User: How does a nanobody grip a site that mixes charged side chains, which water solvates well, with exposed aromatic rings? The target is a Clostridium N-acetyltransferase.

Target sequence: MKIRLIEEHELNKVKSIYDNVVKEMNLRGLYNWNESYPNTEIIFKDISNKHLYGIEASGEIVAVATINDYAYDVYNDIAWQVDGPFLSFHRIAVSPSHRGKGYGRKMIDFVEEMAKEKKCNSIRISAYHKNENAVNLYKNLGYVHVGEMMSMRDIVEPFLCLEKSIM

Starting nanobody: EVQLVESGGGVVQPGGSLRLSCAASGFILSRYASYWYRQAAGIERELIASINIDGDGLYVKSVKGRFTISRDNSENTMYLQMNSLRAEDTGLYYCATDRHIPGEFGDEDHWGQGTLVTVSS

Computed backbone of the complex, before any changes:
């Protein structure tokens, strides 16, 4: 098992993972991801910026996440409790055929180690409020709900802002 | 004020070349990833090239090998060198960046005028 940057030629493989995850989410009534998001343009940008990481197991990409220090404009209105440099992760996805093997947690552990290596004080993320499985996972890993933002993309519903201190 | 201004478009014959410019003001362009988009008549705007903070360029298949994205940090300007132009390259060309400030570009509602490229004989 290896965690590495996704390469340009792997774009279609990553798109396939997202398509399968979106299908699964939509069958469970979650529509924050859909045909328009995550799309090929976003994957291309994440690869180009060297922000897209994947877990490779037995020659296959089984999980992906975008890792960067991007802050939404509305983050200025959130009462983050830890000041200073931060890291963020976005669009974390585990291939449905490889669920239940701890790959989501392994990706989050990788982000937390990267944050320590980069001397970040915290990790800041957002999560769609109805995605209870993801929110519960993050809270169980020590992420604290510090605020909410409305209207991400064309979704006019709360996204929870979660924070974990890295010190 | 944060601003991006596209220029350098024109009319050119197939096989010709053009160089587009994207001049940035109010921020340091090289601190953000930057992008070129194009919009042909009747279709949605498409991302065609990117340049990351390290200066590495990446391209969609339809332009790879013909177009080169670059940045001149001393001029705070990004470029798109377009060679071997084809009729299907005709369209409005826009630049964008990853800077996300209220009222800033990089949001679909904040696209500029673009620069028109017409490839015709």
């Amino acid at each position: 098992m290896k965690i590495r940057l996704i390469e340009e030629h792997e774009l279609n493989k990553v798109k396939s993972i997202y398509d399968n995850v979106v299908k699964e989410m939509n069958l469970r009534g979650l529509y924050n991801w859909n045909e328009s998001y995550p799309n090929t343009e976003i994957i291309f940008k994440d690869i180009s910026n060297k922000h897209l990481y994947g877990i490779e197991a037995s020659g296959e990409i089984v999980a992906v996440a975008t890792i960067n220090d991007y802050a939404y404009d509305v983050y200025n209105d959130i009462a983050w409790q830890v000041d200073g440099p931060f890291l963020s992760f976005h669009r974390i996805a585990v291939s449905p055929s490889h669920r239940g093997k701890g790959y989501g947690r392994k990706m989050i552990d990788f982000v937390e180690e990267m944050a320590k290596e980069k001397k970040c004080n915290s990790i800041r993320i957002s999560a769609y409020h109805k995605n209870e499985n993801a929110v519960n996972l993050y809270k169980n890993l020590g992420y604290v709900h510090v605020g909410e933002m409305m209207s991400m993309r064309d979704i006019v519903e709360p996204f929870l802002c979660l924070e974990k201190s890295i010190m | 004020e944060v601003q991006l201004v596209e220029s350098g478009g024109g009319v050119v014959q197939p096989g010709g070349s053009l160089r587009l410019s994207c001049a940035a003001s109010g921020f340091i362009l090289s601190r953000y990833a930057s992008y070129w988009y194009r919009q042909a008549a009747g279709i949605e705007r498409e991302l065609i090239a990117s340049i990351n903070i390290d200066g590495d360029g990446l391209y969609v298949k339809s332009v790879k090998g013909r177009f080169t994205i670059s940045r001149d940090n001393s001029e705070n300007t990004m470029y798109l060198q377009m060679n071997s132009l084809r009729a299907e390259d005709t369209g409005l060309y826009y630049c964008a960046t990853d800077r996300h400030i209220p009222g800033e570009f990089g949001d679909e509602d904040h696209w500029g005028q673009g620069t028109l490229v017409t490839v015709s004989s």

Model: It must repay the cost of displacing water with well-placed polar partners and close packing. All structures and outcomes here come from computed models, not measurements. Numbering is sequential along each chain, rather than by an antibody scheme.

User: What does changing binder tyrosine 35 to asparagine do?

Model: This CDR1 tyrosine lies against target Lys45 and hydrogen-bonds to Asn49. The substitution is predicted to be damaging. No reliable binding pose emerges; asparagine is probably too short to do both jobs.

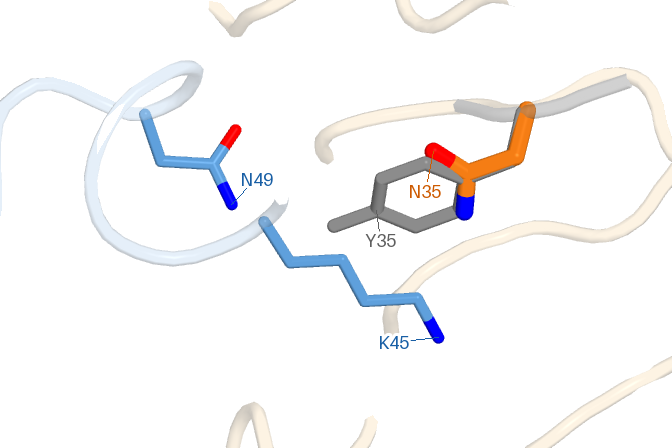
Tyrosine 35 to asparagine beside target Lys45 and Asn49, with the old side chain gray, the new orange and target residues blue. The close-ups each come from a single predicted structure, whose polar contacts are dashed; the text counts only contacts that most of the models share.

User: And glycine 103 to proline?

Model: Gly103, in CDR3, has no consistent target contact. The variant is superior by the score and becomes the running best. Pro103 rests against target Tyr37 and Ile42, and its backbone hydrogen-bonds to Arg153. Binder Tyr32 gains contacts with target Tyr70 and Ala71, and binder Ala33 with Tyr70, while binder Val60 and Lys64 release target Phe44 and Glu8. Proline plausibly stiffens the loop while adding nonpolar surface.

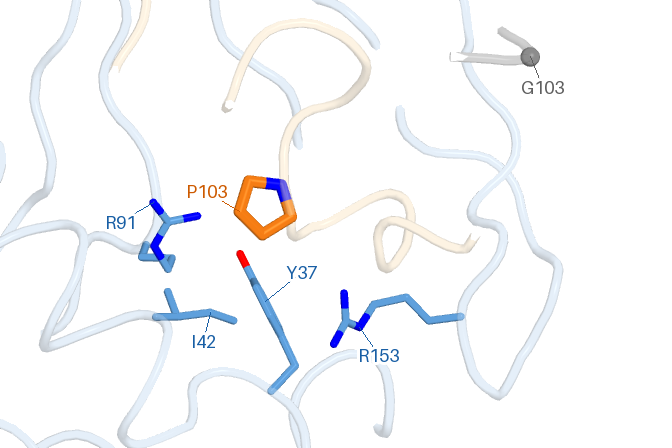
Glycine 103 to proline, with target Tyr37, Ile42, Arg91 and Arg153.

User: With Pro103 kept, what about aspartate 98 to leucine?

Model: Asp98, in CDR3, hydrogen-bonds to target Asn49 and Tyr70 and sits against the latter. The variant is expected to be a much weaker binder. It cannot be placed with confidence, perhaps because leucine's side chain accepts no hydrogen bonds.

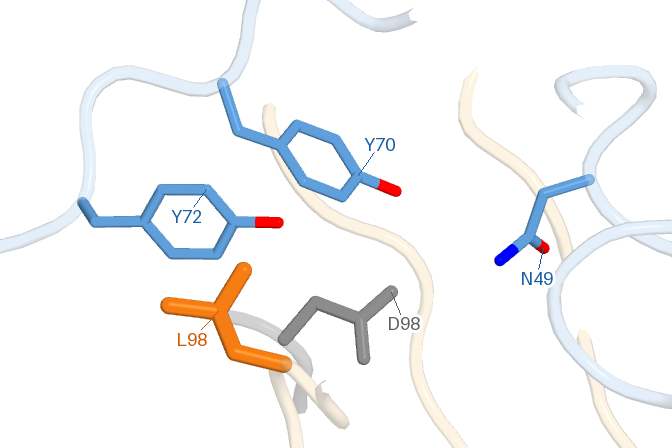
Aspartate 98 to leucine, with target Asn49, Tyr70 and Tyr72.

User: And aspartate 98 to tyrosine?

Model: The same contacts with target Asn49 and Tyr70 are at stake. This is predicted to be severely damaging, again without a dependable pose. Both results suggest that the space suits a small polar group.

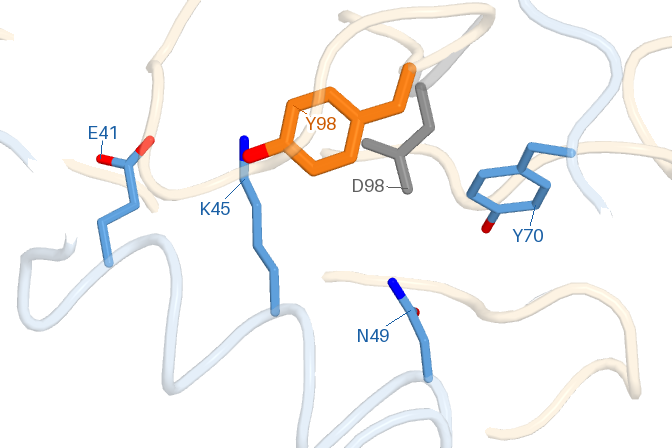
Aspartate 98 to tyrosine, with target Glu41, Lys45, Asn49 and Tyr70.

User: What about tyrosine 35 to lysine together with glutamate 104 to aspartate?

Model: Binder Tyr35 meets target Lys45 and Asn49. Glu104, in CDR3, leans on target Tyr37, hydrogen-bonds to it and His90, and forms a salt bridge with Arg91. The pair is far inferior by the score, and its placement is uncertain. Lysine may repel target Lys45 and aspartate may fall short, but their effects cannot be separated.

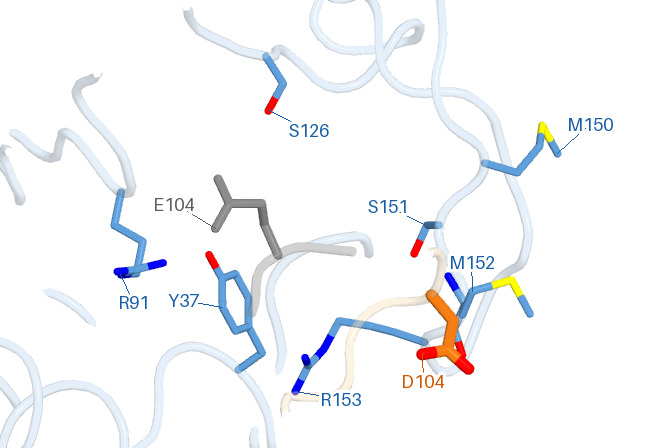
Glutamate 104 to aspartate, with target residues including Tyr37, Arg91 and Ser126.

User: How does proline 102 to valine fare?

Model: This CDR3 proline nestles against target Tyr72 and Val74. A much weaker binder is expected, with no convincing pose. Since valine is also nonpolar, the ring's shape and its restraint on the backbone probably matter.

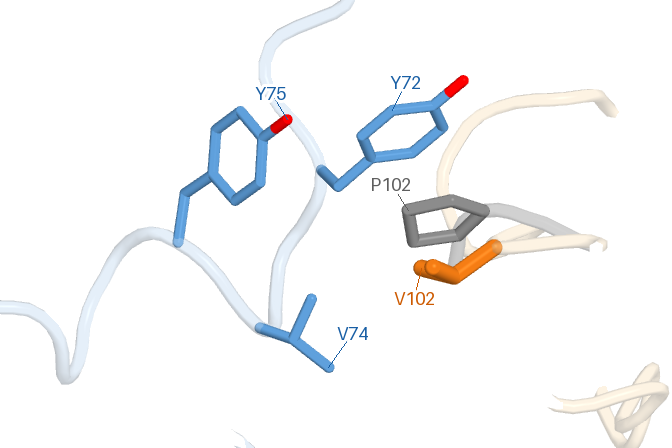
Proline 102 to valine, with target Tyr72, Val74 and Tyr75.

User: And glycine 106 to tryptophan?

Model: The backbone of this CDR3 glycine hydrogen-bonds to target Arg153. The substitution is predicted to be damaging. The new contacts are unresolved, but an indole may crowd the loop or disfavor a turn that glycine allows.

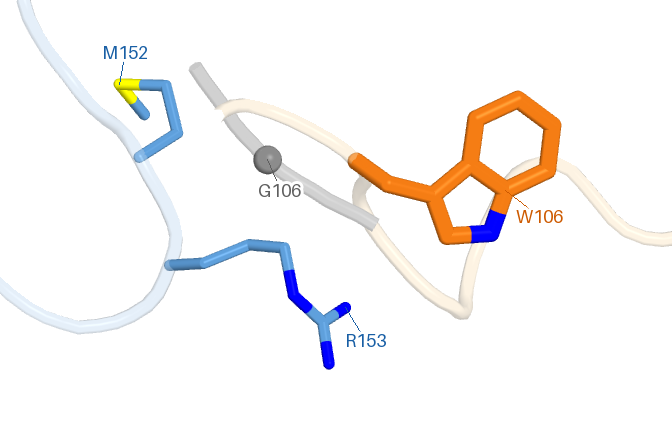
Glycine 106 to tryptophan, with target Met152 and Arg153.

User: What about glutamate 104 to serine?

Model: The glutamate engages target Tyr37, His90 and Arg91. This variant is inferior by the score. Ser104 only grazes target Asp154, and binder Tyr32 and Ala33 lose their contacts while Val60 and Lys64 regain theirs. Serine apparently lacks the reach and charge to serve glutamate's partners.

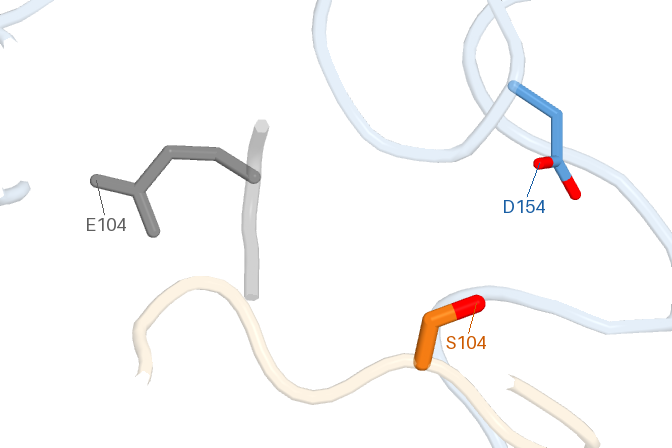
Glutamate 104 to serine, with target Asp154.

User: And serine 50 to tyrosine?

Model: Ser50, in CDR2, hydrogen-bonds to target Ser48. The change is predicted to be strongly damaging. No trustworthy pose results, possibly because the ring cannot fit against the target helix.

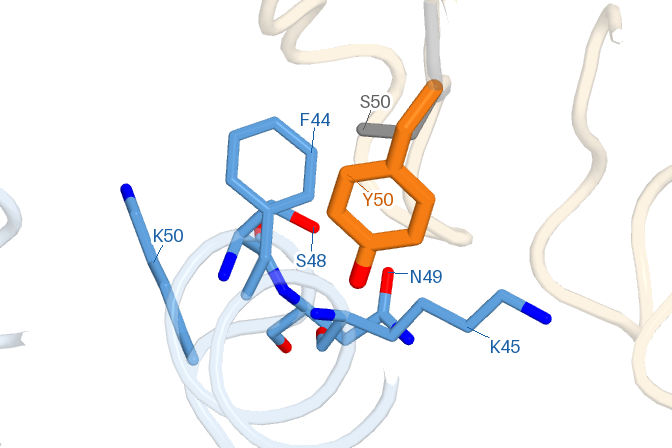
Serine 50 to tyrosine, with target Phe44, Lys45, Ser48, Asn49 and Lys50.

User: What does tyrosine 35 to valine do?

Model: It removes the side chain touching target Lys45 and Asn49. The variant is far inferior by the score, with no settled pose. Short, nonpolar valine presumably replaces neither the broad ring nor its hydroxyl.

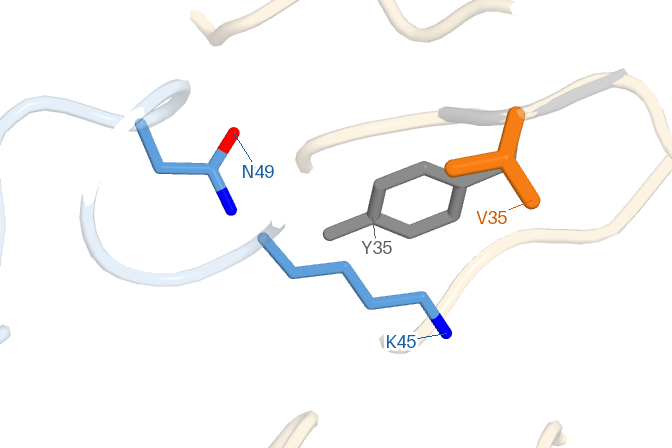
Tyrosine 35 to valine, with target Lys45 and Asn49.

User: How about histidine 100 to tyrosine with glutamate 108 to asparagine?

Model: Both lie in CDR3. His100 makes backbone-to-backbone hydrogen bonds with target Asp73 and Val74, while binder Glu108 has no regular partner. The pair is predicted to be highly advantageous, and both join Pro103 in the running best. Tyr100 keeps the backbone bond to target Asp73, and Asn108 makes no lasting contact, so the contacts do not explain the gain. Neither substitution can be credited alone.

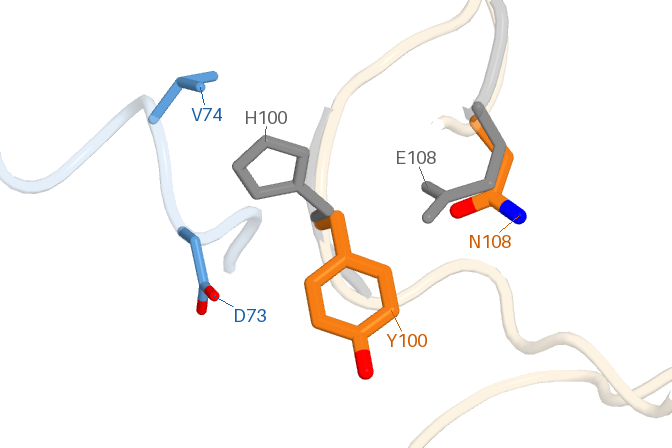
Histidine 100 to tyrosine and glutamate 108 to asparagine, with target Asp73 and Val74.

User: From there, what about tyrosine 35 to glutamine with glutamate 104 to aspartate?

Model: Binder Tyr35 still meets target Lys45 and Asn49, and binder Glu104 meets target Tyr37, His90 and Arg91. The variant is expected to be a far weaker binder. Gln35 touches target Lys45 but misses Asn49. Asp104 hydrogen-bonds to target Tyr37 through its backbone and to Ser126, but lacks the salt bridge. Other contacts shift too. The lost polar links may be responsible, though neither substitution is isolated.

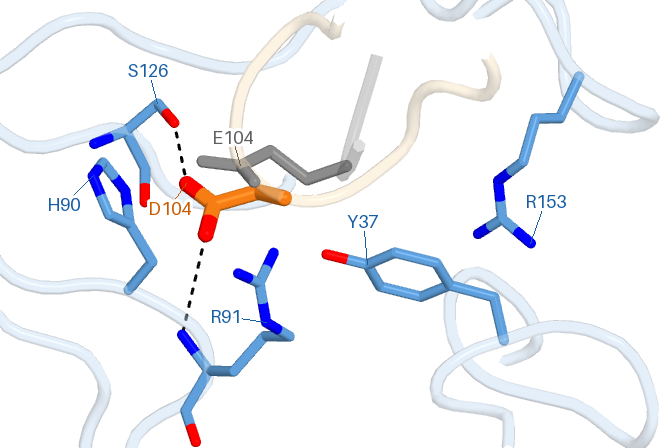
Glutamate 104 to aspartate, with target Tyr37, His90, Arg91, Ser126 and Arg153.

User: And alanine 33 to arginine?

Model: This CDR1 alanine hydrogen-bonds through its backbone to target Tyr70. The substitution is predicted to be very damaging, leaving the pose in doubt. Arginine's bulk may prevent the close approach that a backbone bond requires.

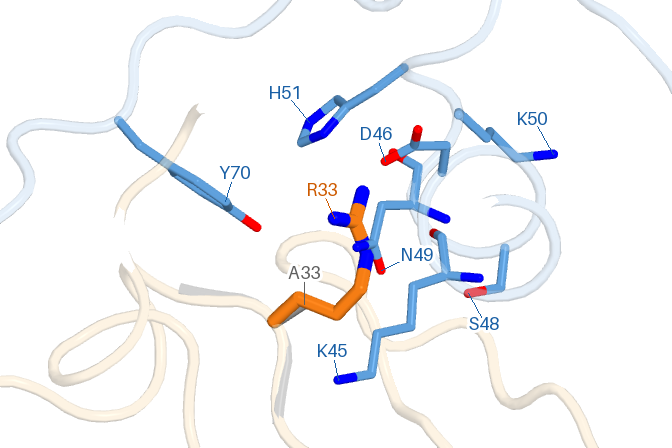
Alanine 33 to arginine, with target residues including Asn49, His51 and Tyr70.

User: What about aspartate 109 to leucine?

Model: Asp109, in CDR3, has no persistent target contact. The variant is markedly inferior by the score. Leu109 just brushes target Lys45. Binder Tyr32, Ala33 and Asp98 lose hydrogen bonds to target Ala71, Tyr70 and Asn49, respectively, although binder Val60, Lys64 and Pro102 gain contacts. The aspartate may act indirectly by supporting the loop's shape.

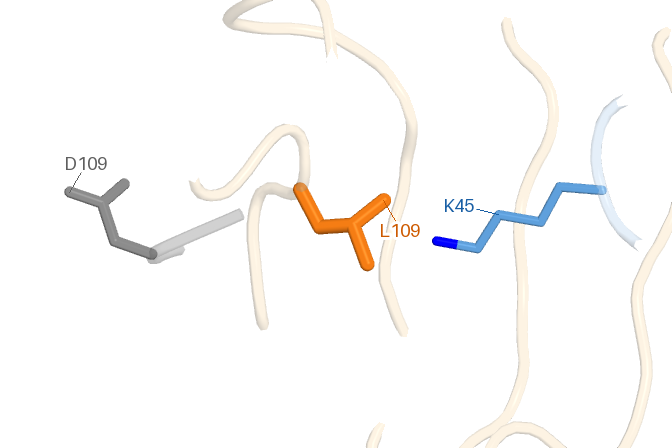
Aspartate 109 to leucine, with target Lys45.

User: And leucine 58 to histidine?

Model: Leu58, in CDR2, lies against target Glu8, Phe44 and Ser48. This variant is expected to be a stronger binder and becomes the running best. His58 retains only the contact with target Ser48, and binder Ser50 loses its hydrogen bond to that residue. These contacts leave the improvement unexplained.

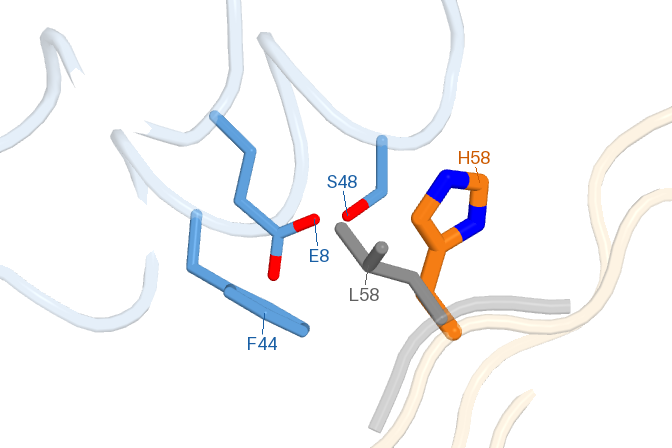
Leucine 58 to histidine, with target Glu8, Phe44 and Ser48.

User: Which design is best overall?

Model: The one combining glycine 103 to proline, histidine 100 to tyrosine, glutamate 108 to asparagine and leucine 58 to histidine. It is far superior to the start by the score, and its interface is predicted with confidence.

Final sequence: EVQLVESGGGVVQPGGSLRLSCAASGFILSRYASYWYRQAAGIERELIASINIDGDGHYVKSVKGRFTISRDNSENTMYLQMNSLRAEDTGLYYCATDRYIPPEFGDNDHWGQGTLVTVSS

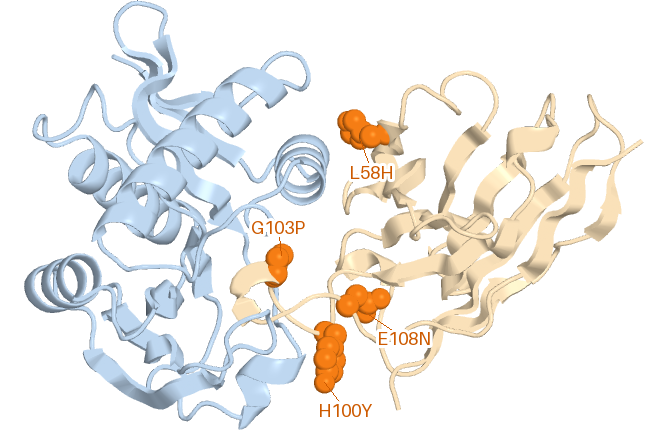
The final complex, with the target pale blue, the binder pale orange and side chains that differ from the start as orange spheres.

User: What does this target want from a binder?

Model: The predictions favor a CDR3 with prolines at 102 and 103, the first against target Tyr72 and Val74, the second against Tyr37 and Ile42. They also favor a short acid at binder 98 for target Tyr70, and glutamate at 104 for target His90 and Arg91. In the final model, binder Phe105 covers target Val74, Met149 and Phe159, while binder Arg99 and Asp107 form salt bridges with target Asp73 and Arg153, though no variant tests these three.

Along the target helix bearing Lys45 and Asn49, tyrosine is preferred at binder 35, offering both a ring and a hydroxyl. Framework Tyr37 and Leu47 contact the same helix, and histidine outranks leucine at binder 58. Binder Tyr100 and Asn108 are supported only as a pair.

The predictions argue against bulky side chains at binder 33, 50, 98 and 106, against shortening Glu104, and against assuming that a residue without target contacts, such as Asp109, is free to change.